The target is a histidine kinase/HSP90-like ATPase domain-containing protein from Amycolatopsis, possibly a single domain of it.

Target sequence: MTVPRPDQILNARMSLTDGPESASWARSQVRLMLDGATPESVHQTLLVVDELISDAERYREQVTEIRLGLNRQAARLHLELDAEATGDLPEPVSPEQTADGRLLLEQLPIDWGVRGDGTTRTVWAVMNLTRRQGDQD

Starting minibinder sequence: SSEEAAEKLWAEGSRLIRLLYKSYLKEKKKNPKFKLTEEDIYDILEKEKKKSKVSKRVKDVLSKYTLRDLAAIFYDILLEITGA

In silico complex, binder last:
């Protein structure tokens, strides 16, 4: 019988802030949590984080929280970003943003989605991670 | 490029790296054998530098570094992203 060790489930959360500070924090957490993952997995995750932040900007929303949840046993990283609407109708404003704005969310995570309650919008993604060859048993 | 310079450029250049990777994915759909070359990256960066409406972060990176240096470093990063 295998009981999950405390270091098999990692969580990180940053409440409030905006712009580069949020992205810088999120990138640091990804690199820390994904120690031992392939560079491909790490870099694809960094791209998804940036896309989540850019998605809030496209809808004229303020990022209010970023959450990362790593399950090492399942090799899954959950990413969630909460954003607060600055208006009543957070619609994308250009076809380019609609066409390519979520391309990386469509291509890189194993699943992603959007949920909201009228004032808060959460965009989430689940990354499937690959560990470096030779680290597996 | 040093490894430290590549890490710094990733942090500063993530918007451009994302743009380049999206360009790669779109071309790869059309042609599964497509490979993004350093020259392709240089051409994309040159086009971005000429645009009148780009974010401040992108403008800062494109003015801070030569396009040749950026193309070389972004090419290395994109190889890591694609697992090539």
């Amino acid at each position: 019988m295998t009981v999950p060790r405390p270091d098999q489930i990692l969580n990180a959360r940053m409440s409030l802030t905006d712009g580069p500070e949020s992205a810088s924090w999120a990138r640091s957490q990804v690199r820390l949590m994904l120690d031992g993952a392939t560079p491909e997995s790490v870099h694809q995750t960094l791209l998804v984080v940036d896309e989540l932040i850019s998605d809030a900007e496209r809808y004229r929303e303020q990022v209010t929280e970023i959450r990362l949840g790593l399950n090492r046993q399942a090799a899954r990283l959950h990413l969630e970003l909460d954003a607060e609407a600055t208006g009543d109708l957070p619609e994308p404003v250009s076809p380019e943003q609609t066409a390519d704005g979520r391309l990386l969310l469509e291509q890189l995570p194993i699943d992603w989605g959007v949920r909201g309650d009228g004032t808060t919008r959460t965009v989430w993604a689940v990354m499937n991670l690959t560990r470096r060859q030779g680290d597996q048993d | 490029s040093s490894e430290e310079a590549a890490e710094k450029l990733w942090a500063e250049g993530s918007r451009l790296i994302r743009l380049l990777y999206k360009s790669y994915l779109k071309e790869k759909k059309k042609n599964p054998k497509f490979k993004l070359t350093e020259e392709d990256i240089y051409d994309i960066l040159e086009k971005e530098k000429k645009k009148s409406k780009v974010s401040k972060r992108v403008k800062d990176v494109l003015s801070k570094y030569t396009l040749r240096d950026l193309a070389a470093i972004f090419y290395d990063i994109l190889l890591e992203i694609t697992g090539a």

All structures and binding outcomes here are computer predictions, and none has been measured.

## Aromatic residues on helix 1

What does E7W+Y21A+K22L+G83A do to the starting binder, our first baseline? It is predicted to weaken binding greatly. No reliable complex emerges, so only the old contacts offer clues. Binder Y21 rests on target L47, L104 and L108, a greasy patch that alanine could hardly cover. Binder E7 and K22 form salt bridges with target R31 and E51, which their uncharged replacements cannot make.

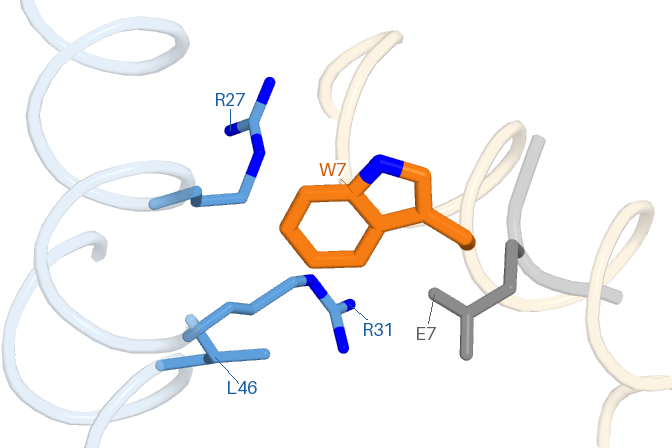
Binder E7W near target R27, R31 and L46, with the variant laid onto the earlier pose (old side chain gray, new one orange, target residues blue). Dashes in these pictures mark polar contacts in a single prediction; the text goes by what most predictions agree on, which may be fewer bonds.

## Rearranging charges

How does A11M+R15L+R57E+E80R fare? The variant is predicted to be deleterious. Binder L15 gives up the salt bridge to target E57, and binder K22 now lies near the like-charged target R58. Binder R80 still leans on target H43, while M11 adds a backbone hydrogen bond to target R27. A poorer charge match may be responsible.

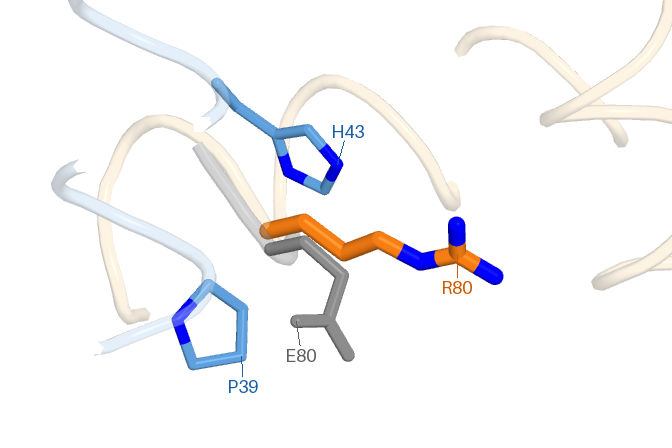
Binder E80R beside target P39 and H43.

## Polar residues along helix 1

Does W10F+R15N+R18Q+Y21D suit this surface? It is predicted to weaken binding sharply, and its placement is uncertain. In the baseline, binder R18 pairs with target E51, hydrogen-bonds to S54 and lies against D50 and L104. Glutamine lacks the charge for this acidic spot, and binder D21 would bring a carboxylate to the target's leucines. Both are plausible costs.

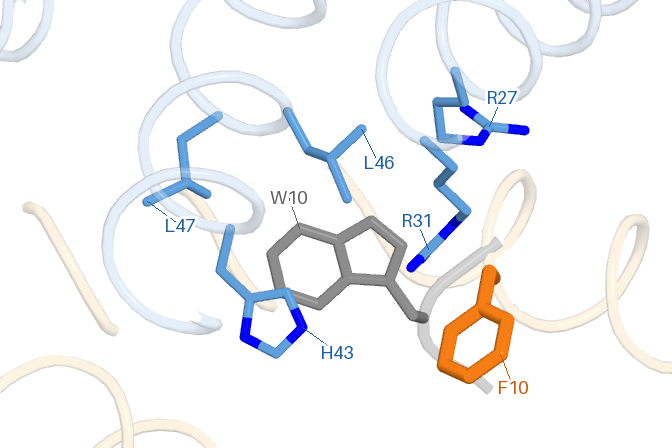
Binder W10F, laid onto the earlier pose, near target R31, H43, L46 and L47.

## Trading lysine and arginine

Is the conservative-looking R18K+K22R+K29M+I77L equivalent to the baseline? No, it is predicted to weaken binding. Binder K18 keeps the salt bridge to target E51 and adds one to D50. Binder R22 also reaches target E51, but loses lysine's hydrogen bond to the D100 backbone and its contact with L103, and approaches the positive R58. Side-chain shape seems to matter here as well as charge.

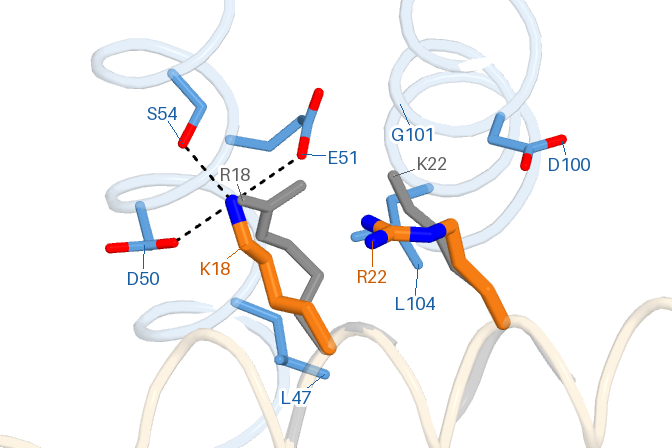
Binder R18K+K22R among target D50, E51, S54, D100 and L104.

## Positions 11, 15, 25 and 83

What follows from A11S+R15K+L25A+G83N? The variant is predicted to be strongly deleterious. Binder K15 does not maintain the salt bridge to target E57, and A25 touches target L103 where leucine met Q107. Unchanged binder residues lose contacts too: Y21 with target L47, K22 with the target's D100 backbone, and E80 with target H43. This suggests that the whole binder sits less snugly.

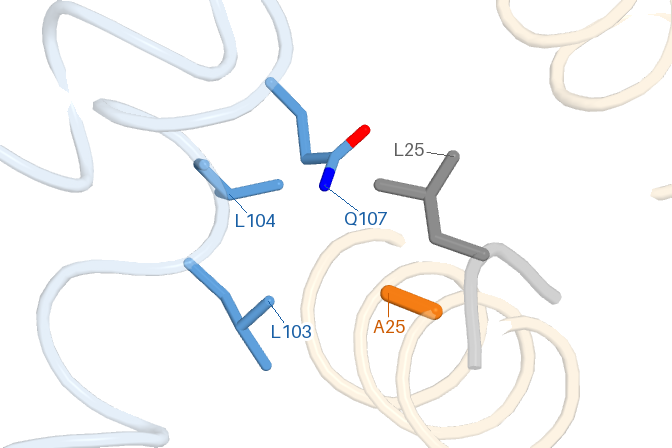
Binder L25A beside target L103, L104 and Q107.

## Tyrosines and aspartates

Will W10Y+A11D+K22Y+E80D help? It is predicted to weaken binding severely, with no dependable binding mode. Tyrosine cannot reproduce the salt bridge from binder K22 to target E51, and the shorter binder D80 might fall short of target H43. Neither explanation can be checked without a trustworthy structure.

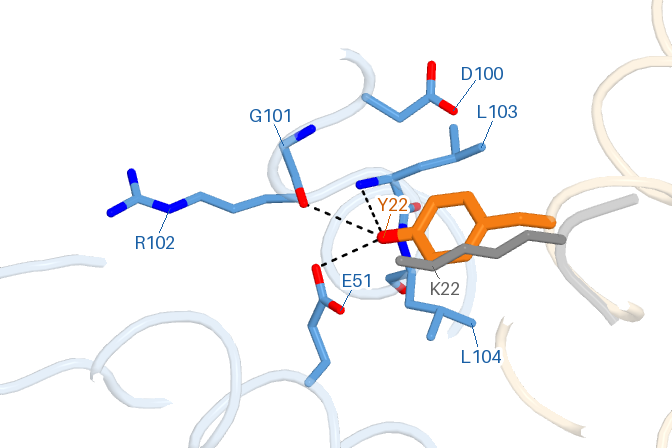
Binder K22Y near target E51, D100, L103 and L104.

## Facing the target's arginines

What if two of those substitutions appear in E7V+W10Y+A11D+K47E? This variant is predicted to strengthen binding, and it becomes the baseline with all four carried forward. Where alanine only grazed target R27, binder D11 forms salt bridges with R27 and R31. Binder V7 trades a salt bridge for packing against target R31, and binder Y10 contacts target R27, H43 and L46. Binder E47 stays clear of the target.

The new charge pairing is an appealing explanation, though it is not isolated. Since W10Y and A11D are tolerated here, K22Y or E80D looks more suspect in the previous variant.

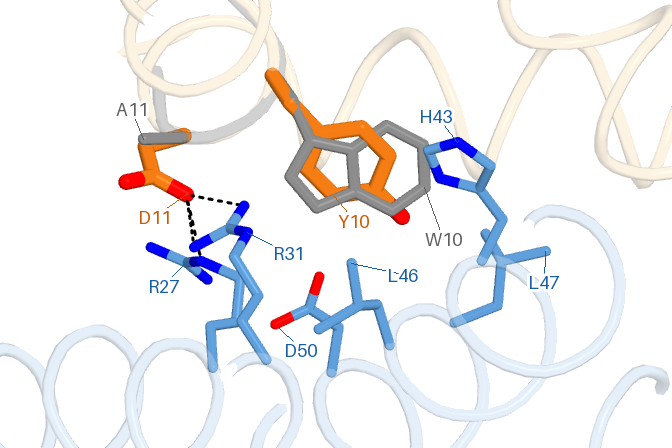
Binder W10Y+A11D beside target R27, R31, H43 and L46.

## Moving the acid

Does S1P+V7E+Y10F+D11S shift the balance? It is predicted to be neutral, so the baseline stays. Binder S11 replaces aspartate's salt bridges with a hydrogen bond to target R27, while binder E7 pairs with target R31 and hydrogen-bonds to H43. Binder F10 covers target H43, L46 and L47. Gains and losses apparently cancel, suggesting that the target's arginines can be met in several ways.

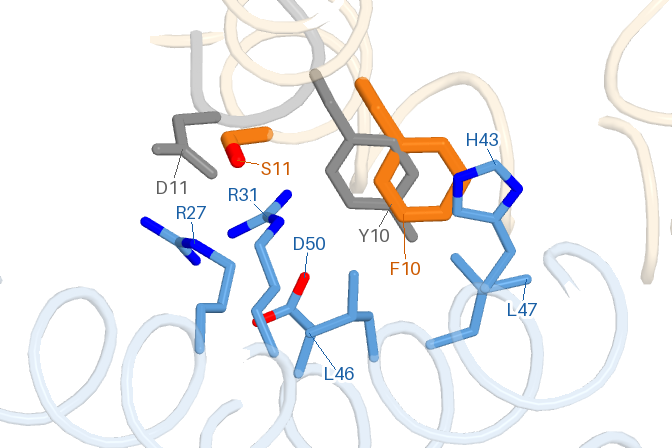
Binder Y10F+D11S near target R27, R31, H43 and L47.

## Helices 1 and 4 together

What comes of S14Q+L25D+I81T+T82Y? A large loss of binding is predicted, and the model cannot settle on a complex. In the baseline, binder L25 meets target Q107, and binder I81 lies on target H43 and L47. Aspartate and threonine offer less nonpolar surface, which may loosen both helices.

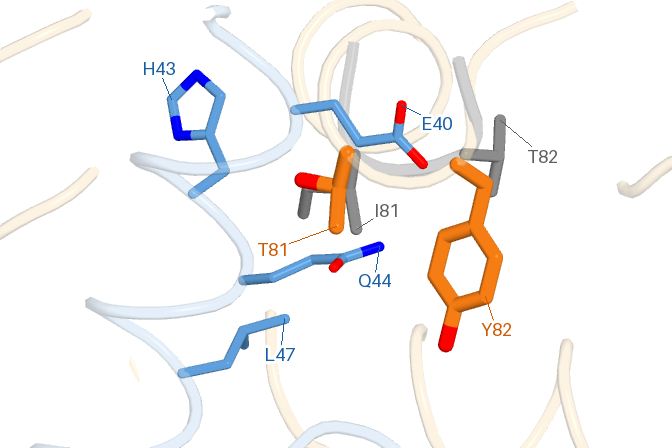
Binder I81T+T82Y, laid onto the earlier pose, near target E40, H43, Q44 and L47.

## Reshaping hydrophobic side chains

Can Y10W+Y21V+F74L+I81L stand in for the baseline's residues? The combination is predicted to be highly deleterious. Binder V21 touches target L47 but no longer reaches L104 or L108, a likely cost. Binder W10 regains its original contacts, and binder L81 meets target H43, Q44 and L47. Binder position 74 makes no lasting contact with the target, so any effect there is probably indirect.

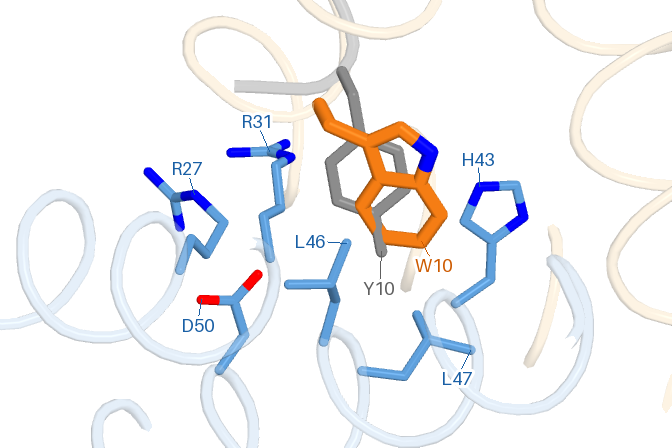
Binder Y10W beside target R27, H43, L46 and L47.

## Three close relatives and an alanine

How much does D11A+K26R+E80D+I81L matter? It is predicted to weaken binding greatly. Binder A11 forfeits the salt bridges to target R27 and R31. Binder D80 only brushes target H43, where glutamate packed and hydrogen-bonded, and binder R26 keeps the salt bridge to target D100 without packing against it. The starting design also has A11, so the other substitutions probably contribute.

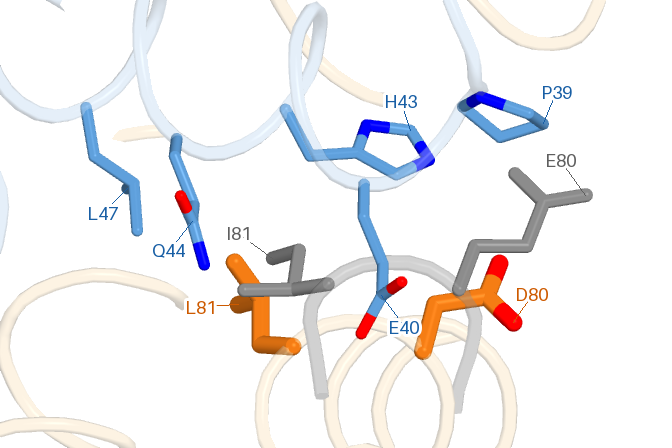
Binder I81L+E80D beside target P39, H43, Q44 and L47.

## Changing the charge pattern

How does Y10L+D11R+R18M+Y21D compare? It is predicted to be severely deleterious, and no convincing arrangement is found. Binder R11 would face the positive target R27 and R31, M18 cannot pair with target E51, and D21 again offers a charge to the target's leucines. Any of these mismatches could contribute.

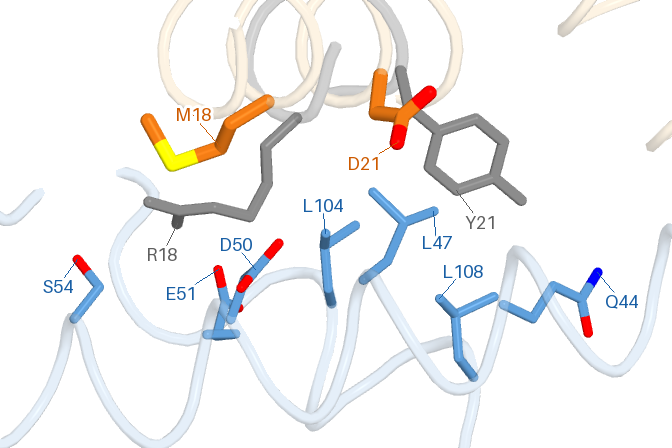
Binder R18M+Y21D, laid onto the earlier pose, near target L47, E51, L104 and L108.

## Proline and tryptophan in helix 1

What about D11P+R18M+Y21W+K26S? This variant is predicted to weaken binding drastically, leaving its position on the target unresolved. It removes the charges that pair with target R27, R31, E51 and D100, and proline may distort the binder's helix. With so much changed, little can be said about binder W21 itself.

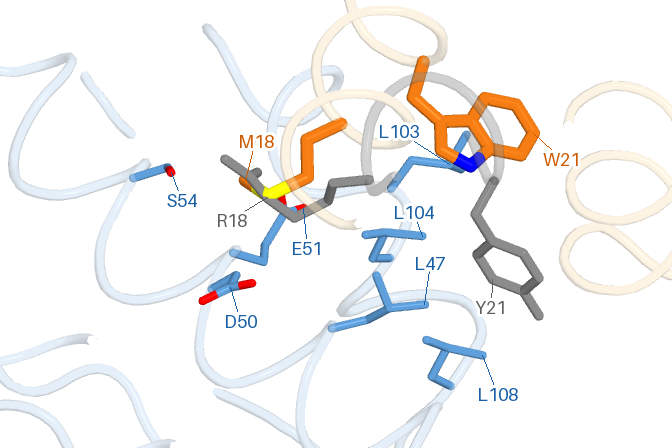
Binder R18M+Y21W near target L47, D50, E51, L104 and L108.

## Around the target's L47

Does S14Y+Y21L+I77T+I81R fit? A steep drop in binding is predicted, again without a credible complex. Binder Y21 and I81 both lie on target L47 in the baseline. Leucine removes the ring from the first and arginine puts a charge at the second, either of which could spoil that nonpolar contact. Binder Y14 might also crowd the space serine occupied.

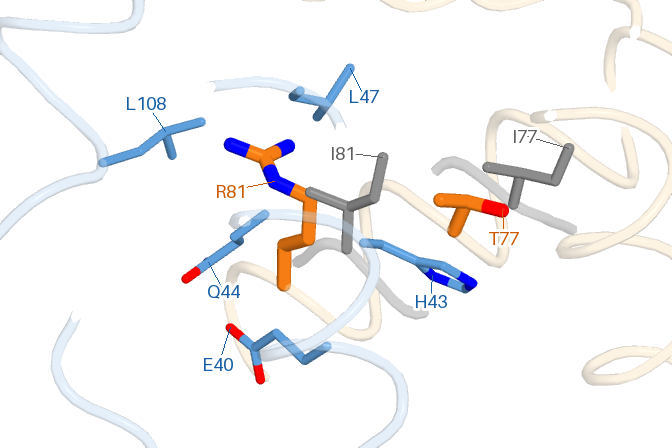
Binder I81R+I77T, laid onto the earlier pose, near target H43, Q44 and L47.

## Positions 7, 10, 15 and 21

What is the effect of V7L+Y10W+R15E+Y21F? It is predicted to be beneficial, and these substitutions join D11 and E47 in a new baseline. Binder F21 covers target L47, L104 and L108 as tyrosine did, without a polar hydroxyl. Binder L7 rests on target R31, and W10 spans target H43, L46 and L47. The salt bridges from binder position 15 to target E57 and from binder D11 to target R31 both vanish, so neither appears essential. Better nonpolar packing may outweigh them.

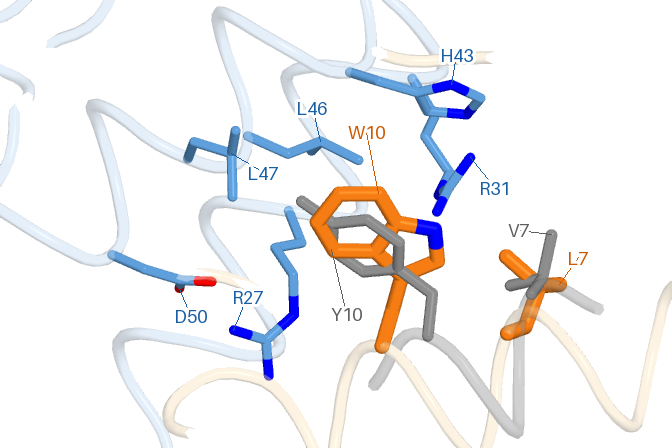
Binder Y10W+V7L beside target R31, H43, L46 and L47.

## Revisiting earlier residues

Where does S1L+L7E+W10Y+F21Y lead? It is predicted to weaken binding. Binder D11 recovers its salt bridge to target R31, but binder E7 only packs there. Binder Y10 reaches target R27 instead of L47, and the backbone of binder I81 loses its hydrogen bond to target Q44. Binder Y21 keeps the same partners. The contacts give no clear explanation, though the result fits a preference for more hydrophobic residues at these sites.

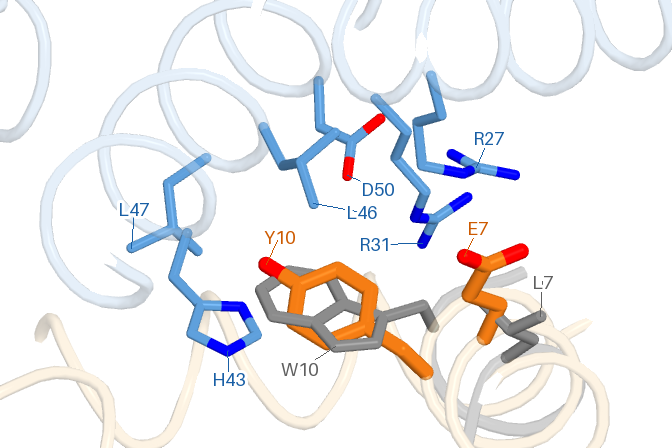
Binder W10Y+L7E beside target R27, R31, H43 and L47.

## Leucines, methionine and glycine

Is D11M+S14G+F21L+I81L an advantage? The variant is predicted to be strongly deleterious. Binder L21 retains target L104 but loses L47 and L108, suggesting that leucine cannot span the patch as a ring does. Binder M11 surrenders the salt bridge to target R27, and binder L81 lacks the backbone hydrogen bond to target Q44. Glycine may also destabilize the helix.

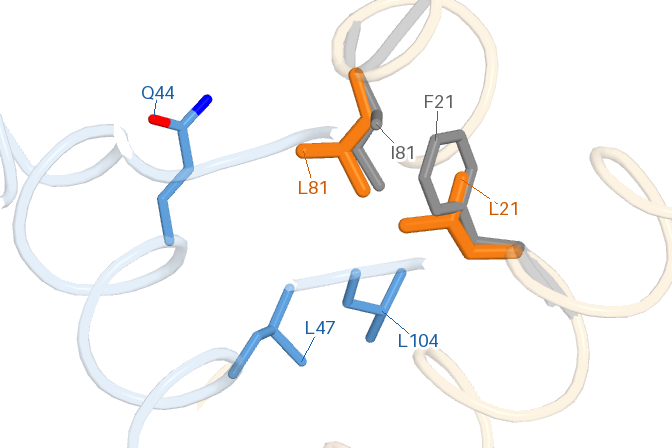
Binder I81L+F21L near target Q44, L47 and L104, with the old binder laid onto the new pose.

## A ring at position 25

What does L7Q+D11H+L25F+E80Q bring? It is predicted to weaken binding substantially, so the baseline stands. Binder F25 spreads over target L104, Q107 and L108, while binder F21 loses hold of those same leucines, as though the rings compete. Binder Q7 scarcely reaches target R31, and H11 offers target R27 a hydrogen bond in place of a salt bridge.

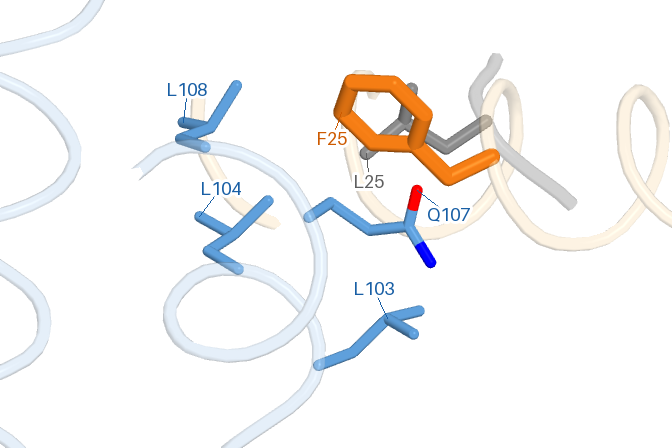
Binder L25F beside target L103, L104, Q107 and L108.

## What this target wants

The best design comes from the V7L+Y10W+R15E+Y21F variant. It differs from the start by E7L+A11D+R15E+Y21F+K47E and is predicted to bind more strongly, with a confidently modelled interface.

Final sequence: SSEEAALKLWDEGSELIRLLFKSYLKEKKKNPKFKLTEEDIYDILEEEKKKSKVSKRVKDVLSKYTLRDLAAIFYDILLEITGA

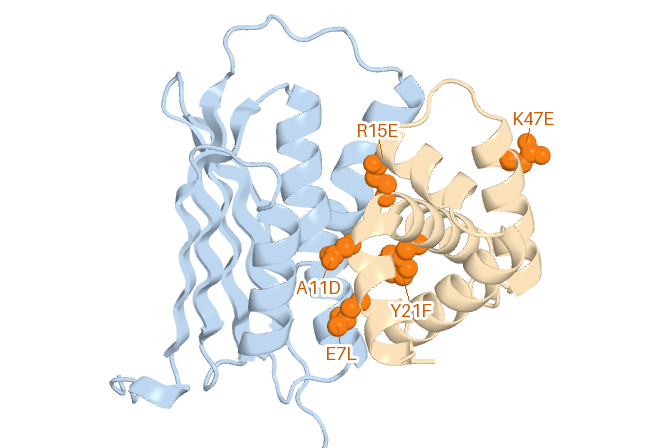
The final complex, with the target pale blue, the binder pale orange and side chains that differ from the start as orange spheres.

Because substitutions always come in groups, the preference at each position is an inference. The predictions favor aromatic anchors on binder helix 1: tryptophan, or another ring, at 10 against target H43, L46 and L47, and phenylalanine or tyrosine at 21 across target L47, L104 and L108. Binder L7 suits the flank of target R31, and L25 suits target Q107.

Around these, the predictions favor complementary charges: binder D11 for target R27, R18 and K22 for target E51, and K26 for target D100. On helix 4, they favor keeping E80 against target H43 and I81 against target L47. The salt bridge from binder position 15 appears dispensable.

The predictions disfavor variants with a small, aliphatic or charged residue at binder position 21, a second ring at 25, or any tested replacement of R18, K22, E80 or I81, even a chemically similar one.